Client: The site on my target, the endolytic transglycosylase MltG from an Actinomycetes bacterium, features a helix-borne phenylalanine that several side chains of my nanobody touch.

The target sequence is: MLVIASMVEKEAIAPDERPKIAAVIYNRLHARMPLGIDATIRYALNVPGTQPLHQSQLANPTPYNTRLHAGLPPGPIANPGLASIQAAAHPAHVDYLYFVRKPDKVHHFFTASFAAFQAYASSHGF

The starting nanobody is: QVQLVESGGGLVQVGGSLRLSCVVSGSIFRLNPVGWYRQAPGKRREMVADIASNGETVYAGSVKGRFTISRDNAKKTSYLQMNNVKPEDTGVYYCRLGLMSPYWGQGTQVTVSS

Modelled complex:
Amino acid sequence: MLVIASMVEKEAIAPDERPKIAAVIYNRLHARMPLGIDATIRYALNVPGTQPLHQSQLANPTPYNTRLHAGLPPGPIANPGLASIQAAAHPAHVDYLYFVRKPDKVHHFFTASFAAFQAYASSHGF
Amino acid sequence: QVQLVESGGGLVQVGGSLRLSCVVSGSIFRLNPVGWYRQAPGKRREMVADIASNGETVYAGSVKGRFTISRDNAKKTSYLQMNNVKPEDTGVYYCRLGLMSPYWGQGTQVTVSS
């Protein structure tokens, strides 16, 4: 739970989205999908959030790289606050598998559909 | 290191078929979506087909029913089967691994001649 809460802490910006982000993490674990949470790479490589991750960093074989290893990273990536712990304990009851930050840099687009996620990413220049 | 190498491009006649391949070096292939994009001269790069790690596929409307994307996780390879090609299919075809922070190949030229 603390590992999941630490990832929620690093990914959430809008307070009401914490339970949705937690739901995505649990849903991906259940589906055996990679978590793909780049904050875990930043933690392992000590890369500030203000810097882009380079391809060599994204491909780094650290056990924390959730693009390369299914399941949770080996340990927490932050000290989660109470709201993130509560969200990890009580995730939203949704089937979302994908999320990406919107242009407002505060809210995320959530979906259960690969097709919808691909369409959103394409329309916004990802 | 992650490297993507496209192959199979070339000259093809209208109505013909061509099969593109993208070989990925590195361990992240199986866990990530793979896509094919194309860029004609003077135009933006556009999605052609995409396949999720679980096999779910998405196609651009202009190629649906004519192109088929597939993946072979054992060979770390994605294929794009192009059937009934049209002149508007001409362009450089790029392989993409991952969606939000993608790795790109160098591209392979496809030219459809009448």

Consultant: All structures and outcomes here come from computation, not experiment. That phenylalanine is the target's Phe114. Numbering runs sequentially along each chain, not by an antibody scheme.

Client: Does changing the binder's Ala52 to Leu and Leu99 to Pro improve affinity?

Consultant: No, predicted affinity drops sharply. Ala52 in CDR2 rests on the target's Phe114, and Leu99 in CDR3 on its Phe117, Gln118 and Ala121. The variant cannot be placed reliably, so crowding by leucine or backbone strain from proline is only a guess.

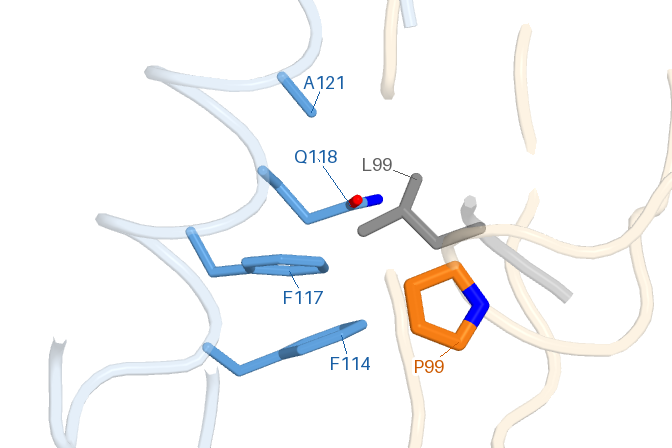
Leu99 to Pro near target Phe114, Phe117, Gln118 and Ala121, with the old side chain gray, the new orange and the target blue. Each close-up shows one of several predicted models, with close polar atoms joined by dashes; only those that persist from model to model count as bonds in the text.

Client: Do Ile28 to Tyr and Val58 to Tyr hurt binding?

Consultant: Yes, they hurt predicted binding. Ile28 in CDR1 touches target Leu68, and Val58 in CDR2 touches target Phe114 and Ala115. Either ring might be too bulky, but the variant's position is uncertain.

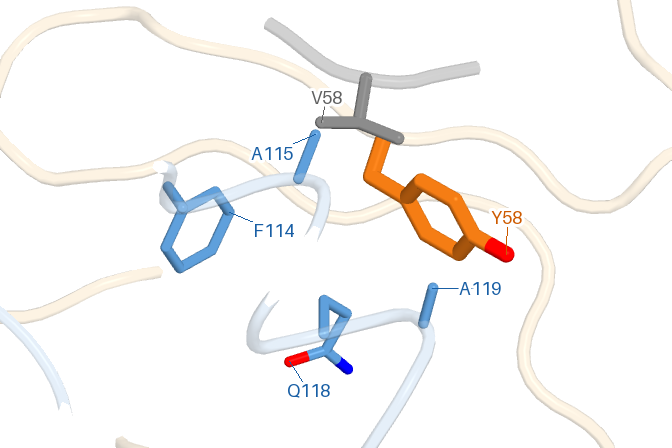
Val58 to Tyr near target Phe114, Ala115 and Gln118.

Client: Does Met100 to Ile weaken or strengthen the association?

Consultant: Neither, in the prediction. Both CDR3 side chains nestle against target Val100, Phe117 and Phe126, suggesting that either hydrophobic shape fits. The variant adds hydrogen bonds to target Arg67 and Ser122 without clear benefit, and is not kept.

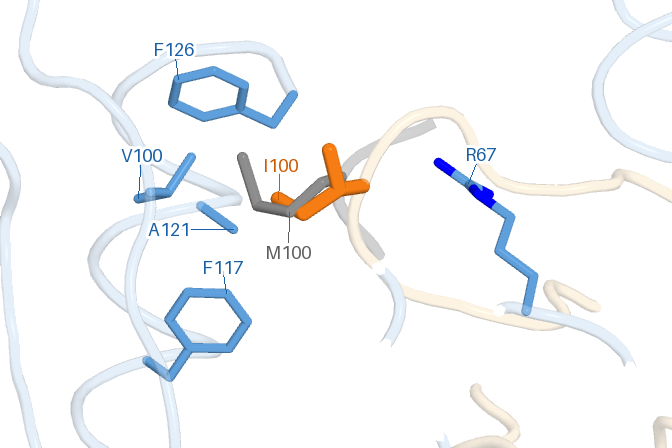
Met100 to Ile near target Arg67, Val100, Phe117 and Phe126.

Client: With Leu31 to Pro and Leu99 to Tyr, should the nanobody keep, gain or lose binding?

Consultant: It is expected to lose a great deal. Leu31 in CDR1 covers target Pro34, Leu68 and His69. Proline may give up that packing, or tyrosine may crowd the target's helix; no dependable arrangement emerges to say which.

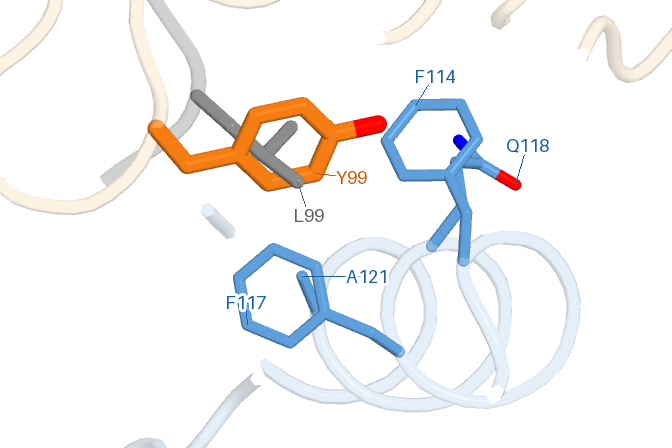
Leu99 to Tyr near target Phe117, Gln118 and Ala121.

Client: Is affinity improved by Ala52 to Phe with Tyr103 to Val?

Consultant: No, computed affinity falls steeply. Tyr103 in CDR3 lies against target Gln55 and hydrogen-bonds to the backbone of target Leu58. Valine lacks that reach and hydroxyl, while phenylalanine may crowd target Phe114. The new contacts are uncertain.

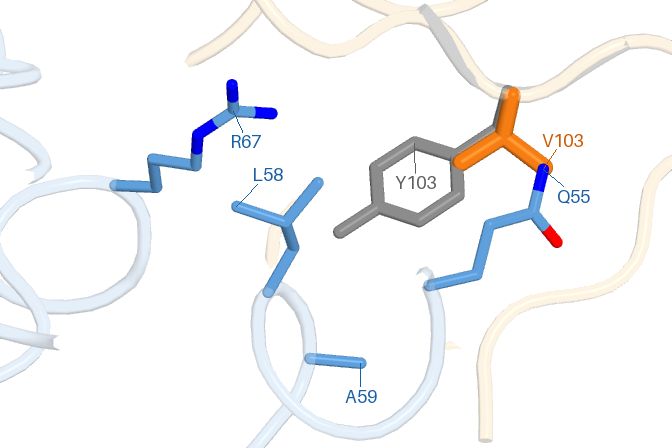
Tyr103 to Val, laid onto the earlier design's pose, near target Gln55, Leu58 and Arg67.

Client: Is binding harmed by Asp50 to Leu with Ser101 to Tyr?

Consultant: Yes, modelled binding suffers. Asp50 in CDR2 meets target Phe114 and Gln118, while Ser101 in CDR3 hydrogen-bonds to target Arg67 through backbone and side chain. Tyrosine might disrupt this, but without a trustworthy placement I cannot blame either substitution.

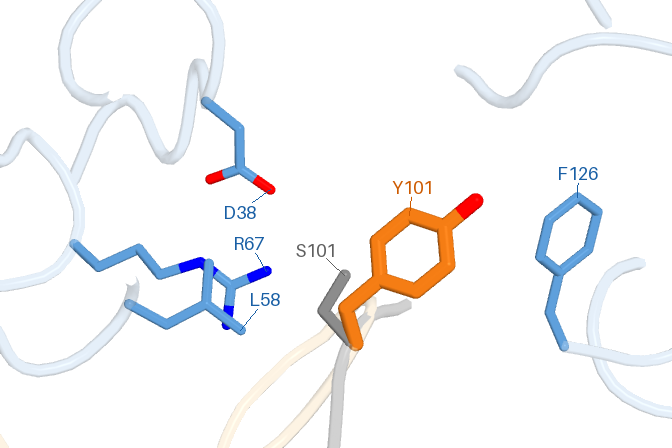
Ser101 to Tyr near target Asp38, Leu58 and Arg67.

Client: Do Glu56 to Met and Tyr103 to Val strengthen or weaken the association?

Consultant: They are predicted to weaken it greatly. Glu56 in CDR2 leans on target Phe114, and the variant again has no convincing fit. Both valine variants fare badly, which casts suspicion on losing the ring at binder position 103 without isolating it.

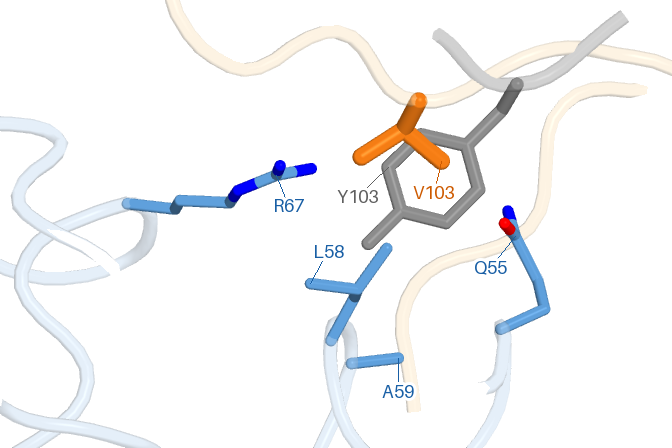
Tyr103 to Val near target Gln55, Leu58, Ala59 and Arg67.

Client: What is expected of Glu56 to Asp with Leu99 to Ala?

Consultant: A large loss of binding. Both substitutions shorten side chains that touch the target's helix, at Phe114 and around Phe117 respectively. The model cannot settle this complex, so the cause stays open.

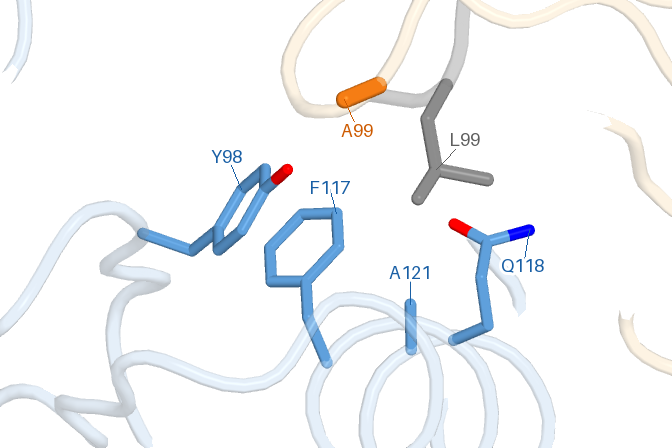
Leu99 to Ala near target Phe117, Gln118 and Ala121.

Client: Does Asp50 to Met improve affinity?

Consultant: Yes, predicted affinity improves, making this the running best. Methionine touches the same target residues, Phe114 and Gln118, but a flexible, uncharged side chain probably suits an aromatic face better than a carboxylate. Nearby, binder Leu99 trades target Gln118 and Ala121 for Tyr98, and framework Met47 leaves Gln118.

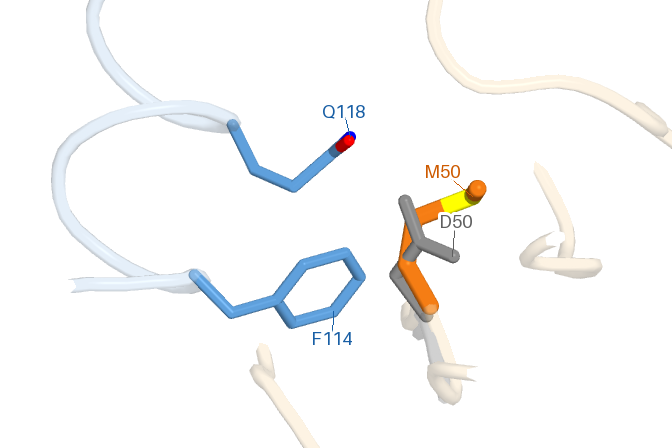
Asp50 to Met near target Phe114 and Gln118.

Client: Does Ile28 to Phe hurt binding?

Consultant: Yes, computed binding weakens. The ring retains target Leu68 and also reaches Ala59, so the contacts do not explain the loss.

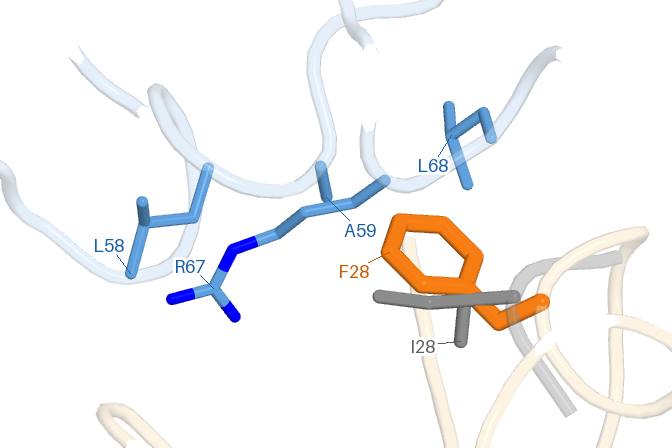
Ile28 to Phe near target Ala59, Arg67 and Leu68.

Client: Is the association weaker or stronger with Ser27 to Thr and Pro102 to Gly?

Consultant: Much weaker, by prediction, with no reliable binding arrangement. Ser27 in CDR1 only grazes target Leu68, as Pro102 in CDR3 does target Gln55. Proline may matter for holding the loop's shape, though that is inference.

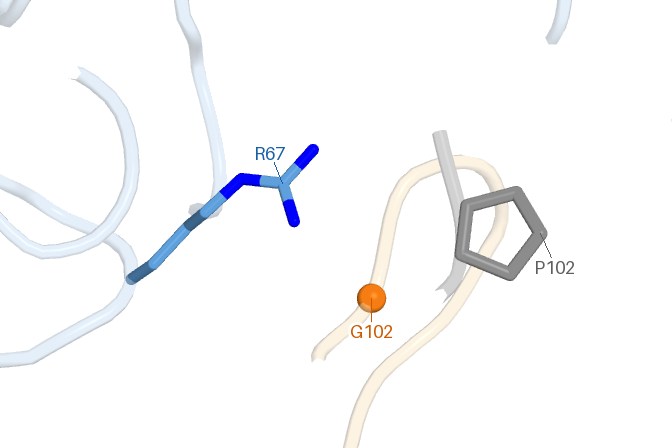
Pro102 to Gly near target Arg67.

Client: Would Arg96 to Lys with Leu99 to Phe keep, gain or lose binding?

Consultant: It is expected to lose binding. Arg96 in CDR3 hydrogen-bonds to the backbone of target Phe126, whereas the shorter lysine finds no lasting partner. Phenylalanine keeps leucine's contacts with target Tyr98, Phe114 and Phe117 and adds Gln118, which binder Val58 loses. The missing hydrogen bond is a plausible cause.

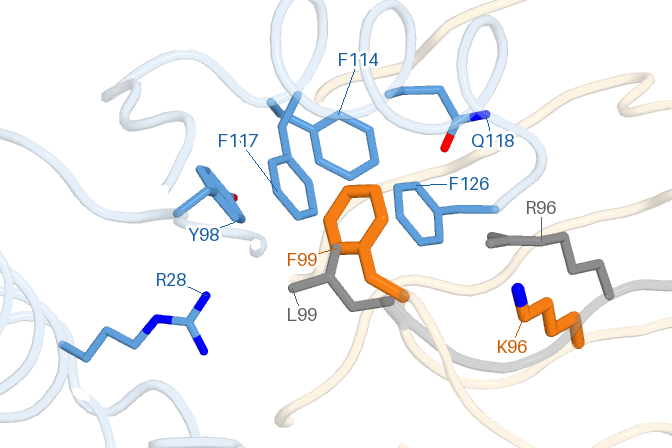
Leu99 to Phe and Arg96 to Lys near target Tyr98, Phe117 and Phe126.

Client: Do Val58 to Ile and Leu99 to Ile raise affinity?

Consultant: No, modelled affinity drops. Ile58 keeps valine's contacts with target Phe114, Ala115 and Gln118, while Ile99 loses target Tyr98. Branching next to the backbone may fit poorly at 99, but the substitutions are not separated.

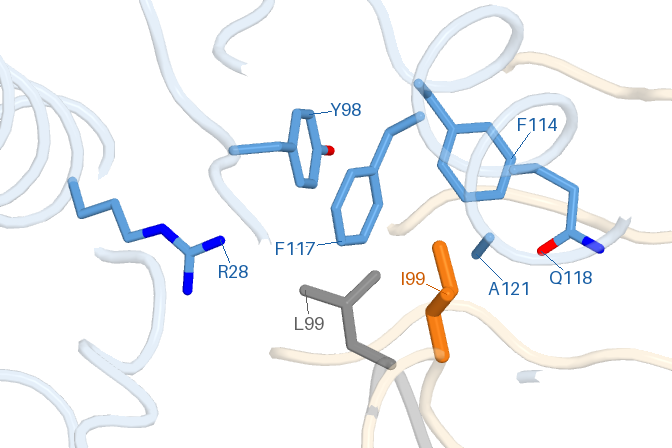
Leu99 to Ile near target Tyr98, Phe114 and Phe117.

Client: Does pairing Ile28 to Phe with Tyr103 to Trp hurt binding?

Consultant: No, it helps predicted binding greatly, and both join Met50 in the running best. Tyrosine by now touches only target Gln55; tryptophan hydrogen-bonds to that residue's backbone and spreads across Gln55, Leu58, Ala59 and Arg67. Phe28 extends from target Leu68 to Ala59, Asn65 and Arg67, and binder Asn32 gains a hydrogen bond to Arg67's backbone. Since Phe28 alone is unfavorable, the broad indole probably drives the gain, by itself or in cooperation with it.

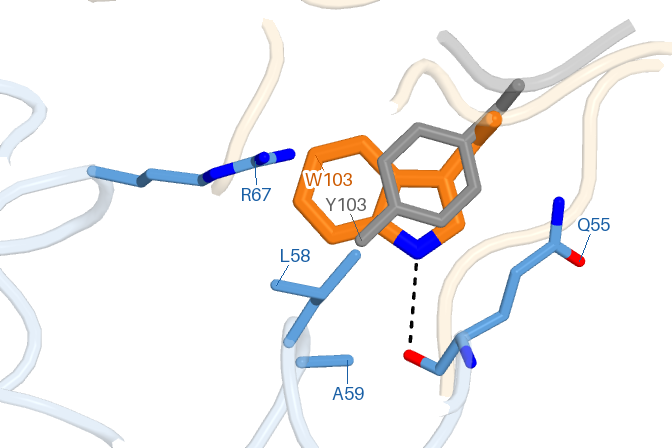
Tyr103 to Trp near target Gln55, Leu58, Ala59 and Arg67.

Client: Does Ala52 to Ser weaken or strengthen the association?

Consultant: Neither, as computed, so alanine stays. Both small side chains touch target Phe114, and the hydroxyl gains no hydrogen bond to the target.

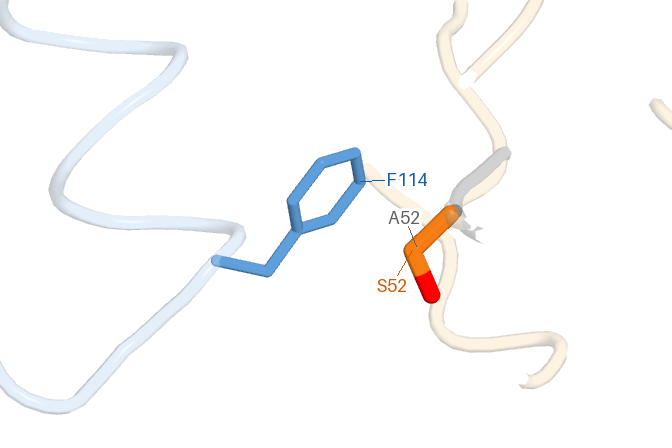
Ala52 to Ser near target Phe114.

Client: Is binding kept, gained or lost with Phe28 to Met and Ser101 to Gln?

Consultant: It is expected to hold steady, and the running best stands. Methionine keeps target Ala59, Arg67 and Leu68 but loses Asn65. Glutamine preserves the backbone hydrogen bond to Arg67 and adds contact with target Leu58. Both positions may be tolerant, or the effects may cancel.

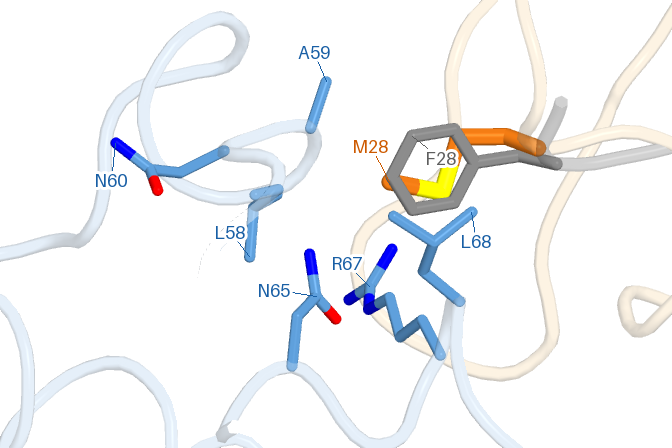
Phe28 to Met near target Ala59, Asn65, Arg67 and Leu68.

Client: Does affinity improve with Leu99 to Gly and Met100 to Ile?

Consultant: Yes, predicted affinity improves, and both are carried forward. Glycine gives up leucine's contacts with target Tyr98 and Phe117. Isoleucine retains target Val100, Phe117 and Phe126 but loses a backbone hydrogen bond to Arg67. Those losses do not explain a gain. Ile100 alone is neutral in the starting design, so glycine's backbone freedom may help the loop settle, though it is never tested alone.

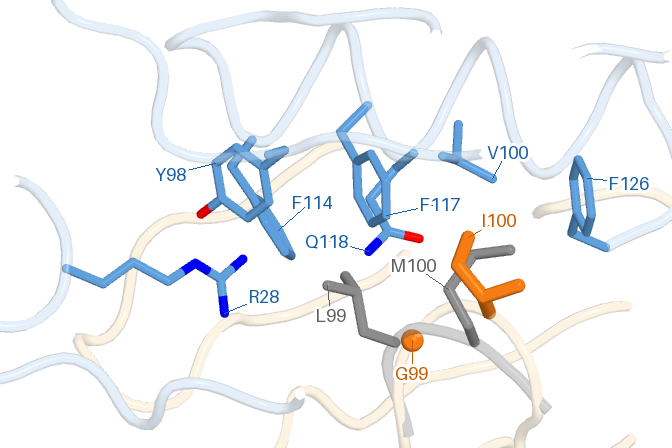
Met100 to Ile and Leu99 to Gly near target Tyr98, Val100, Phe117 and Phe126.

Client: Do Val58 to Ser and Ile100 to Gln hurt binding?

Consultant: Yes, they hurt modelled binding. Serine keeps valine's target neighbors, but glutamine touches only target Val100, losing Phe117 and Phe126. A polar amide probably suits that hydrophobic patch poorly, although serine may contribute.

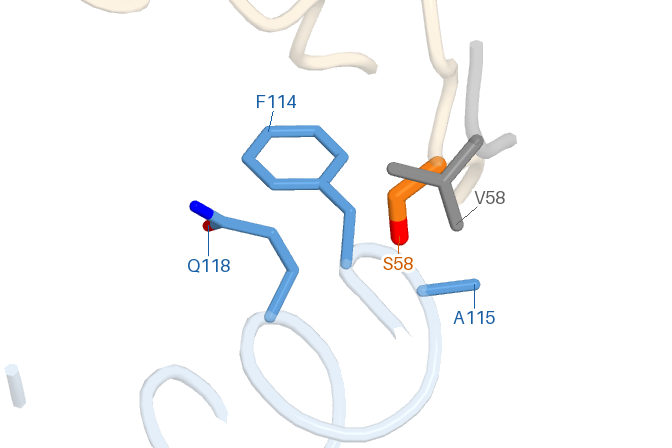
Val58 to Ser near target Phe114, Ala115 and Gln118.

Client: Which design comes out best overall?

Consultant: The one carrying Ile28 to Phe, Asp50 to Met, Leu99 to Gly, Met100 to Ile and Tyr103 to Trp. It is predicted to bind far better than the start, with a confidently modelled interface.

Its sequence is: QVQLVESGGGLVQVGGSLRLSCVVSGSFFRLNPVGWYRQAPGKRREMVAMIASNGETVYAGSVKGRFTISRDNAKKTSYLQMNNVKPEDTGVYYCRLGGISPWWGQGTQVTVSS

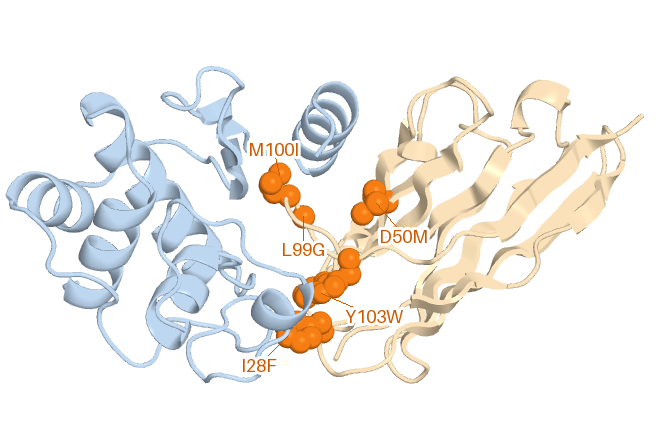
The whole final complex, with the target pale blue, the binder pale orange and side chains that differ from the start as orange spheres.

Client: What does this target want from a binder?

Consultant: The predictions favor hydrophobic cover on three patches. Target Phe114 takes methionine at binder position 50, beside a small residue at 52 and valine at 58. Target Val100, Phe117 and Phe126 take isoleucine or methionine at binder position 100, with glycine before the isoleucine in the best design. The stretch from target Gln55 to Leu68 takes tryptophan at binder position 103, accompanied by phenylalanine or perhaps methionine at 28.

They also favor keeping binder Leu31, Pro102 and the hydrogen bonds from Arg96 to target Phe126 and from position 101 to target Arg67. They disfavor aspartate at 50 and Phe28 without Trp103. On the weaker evidence of paired substitutions, avoid bulk at 52, valine at 103, a polar side chain at 100, and replacements at 99 other than glycine.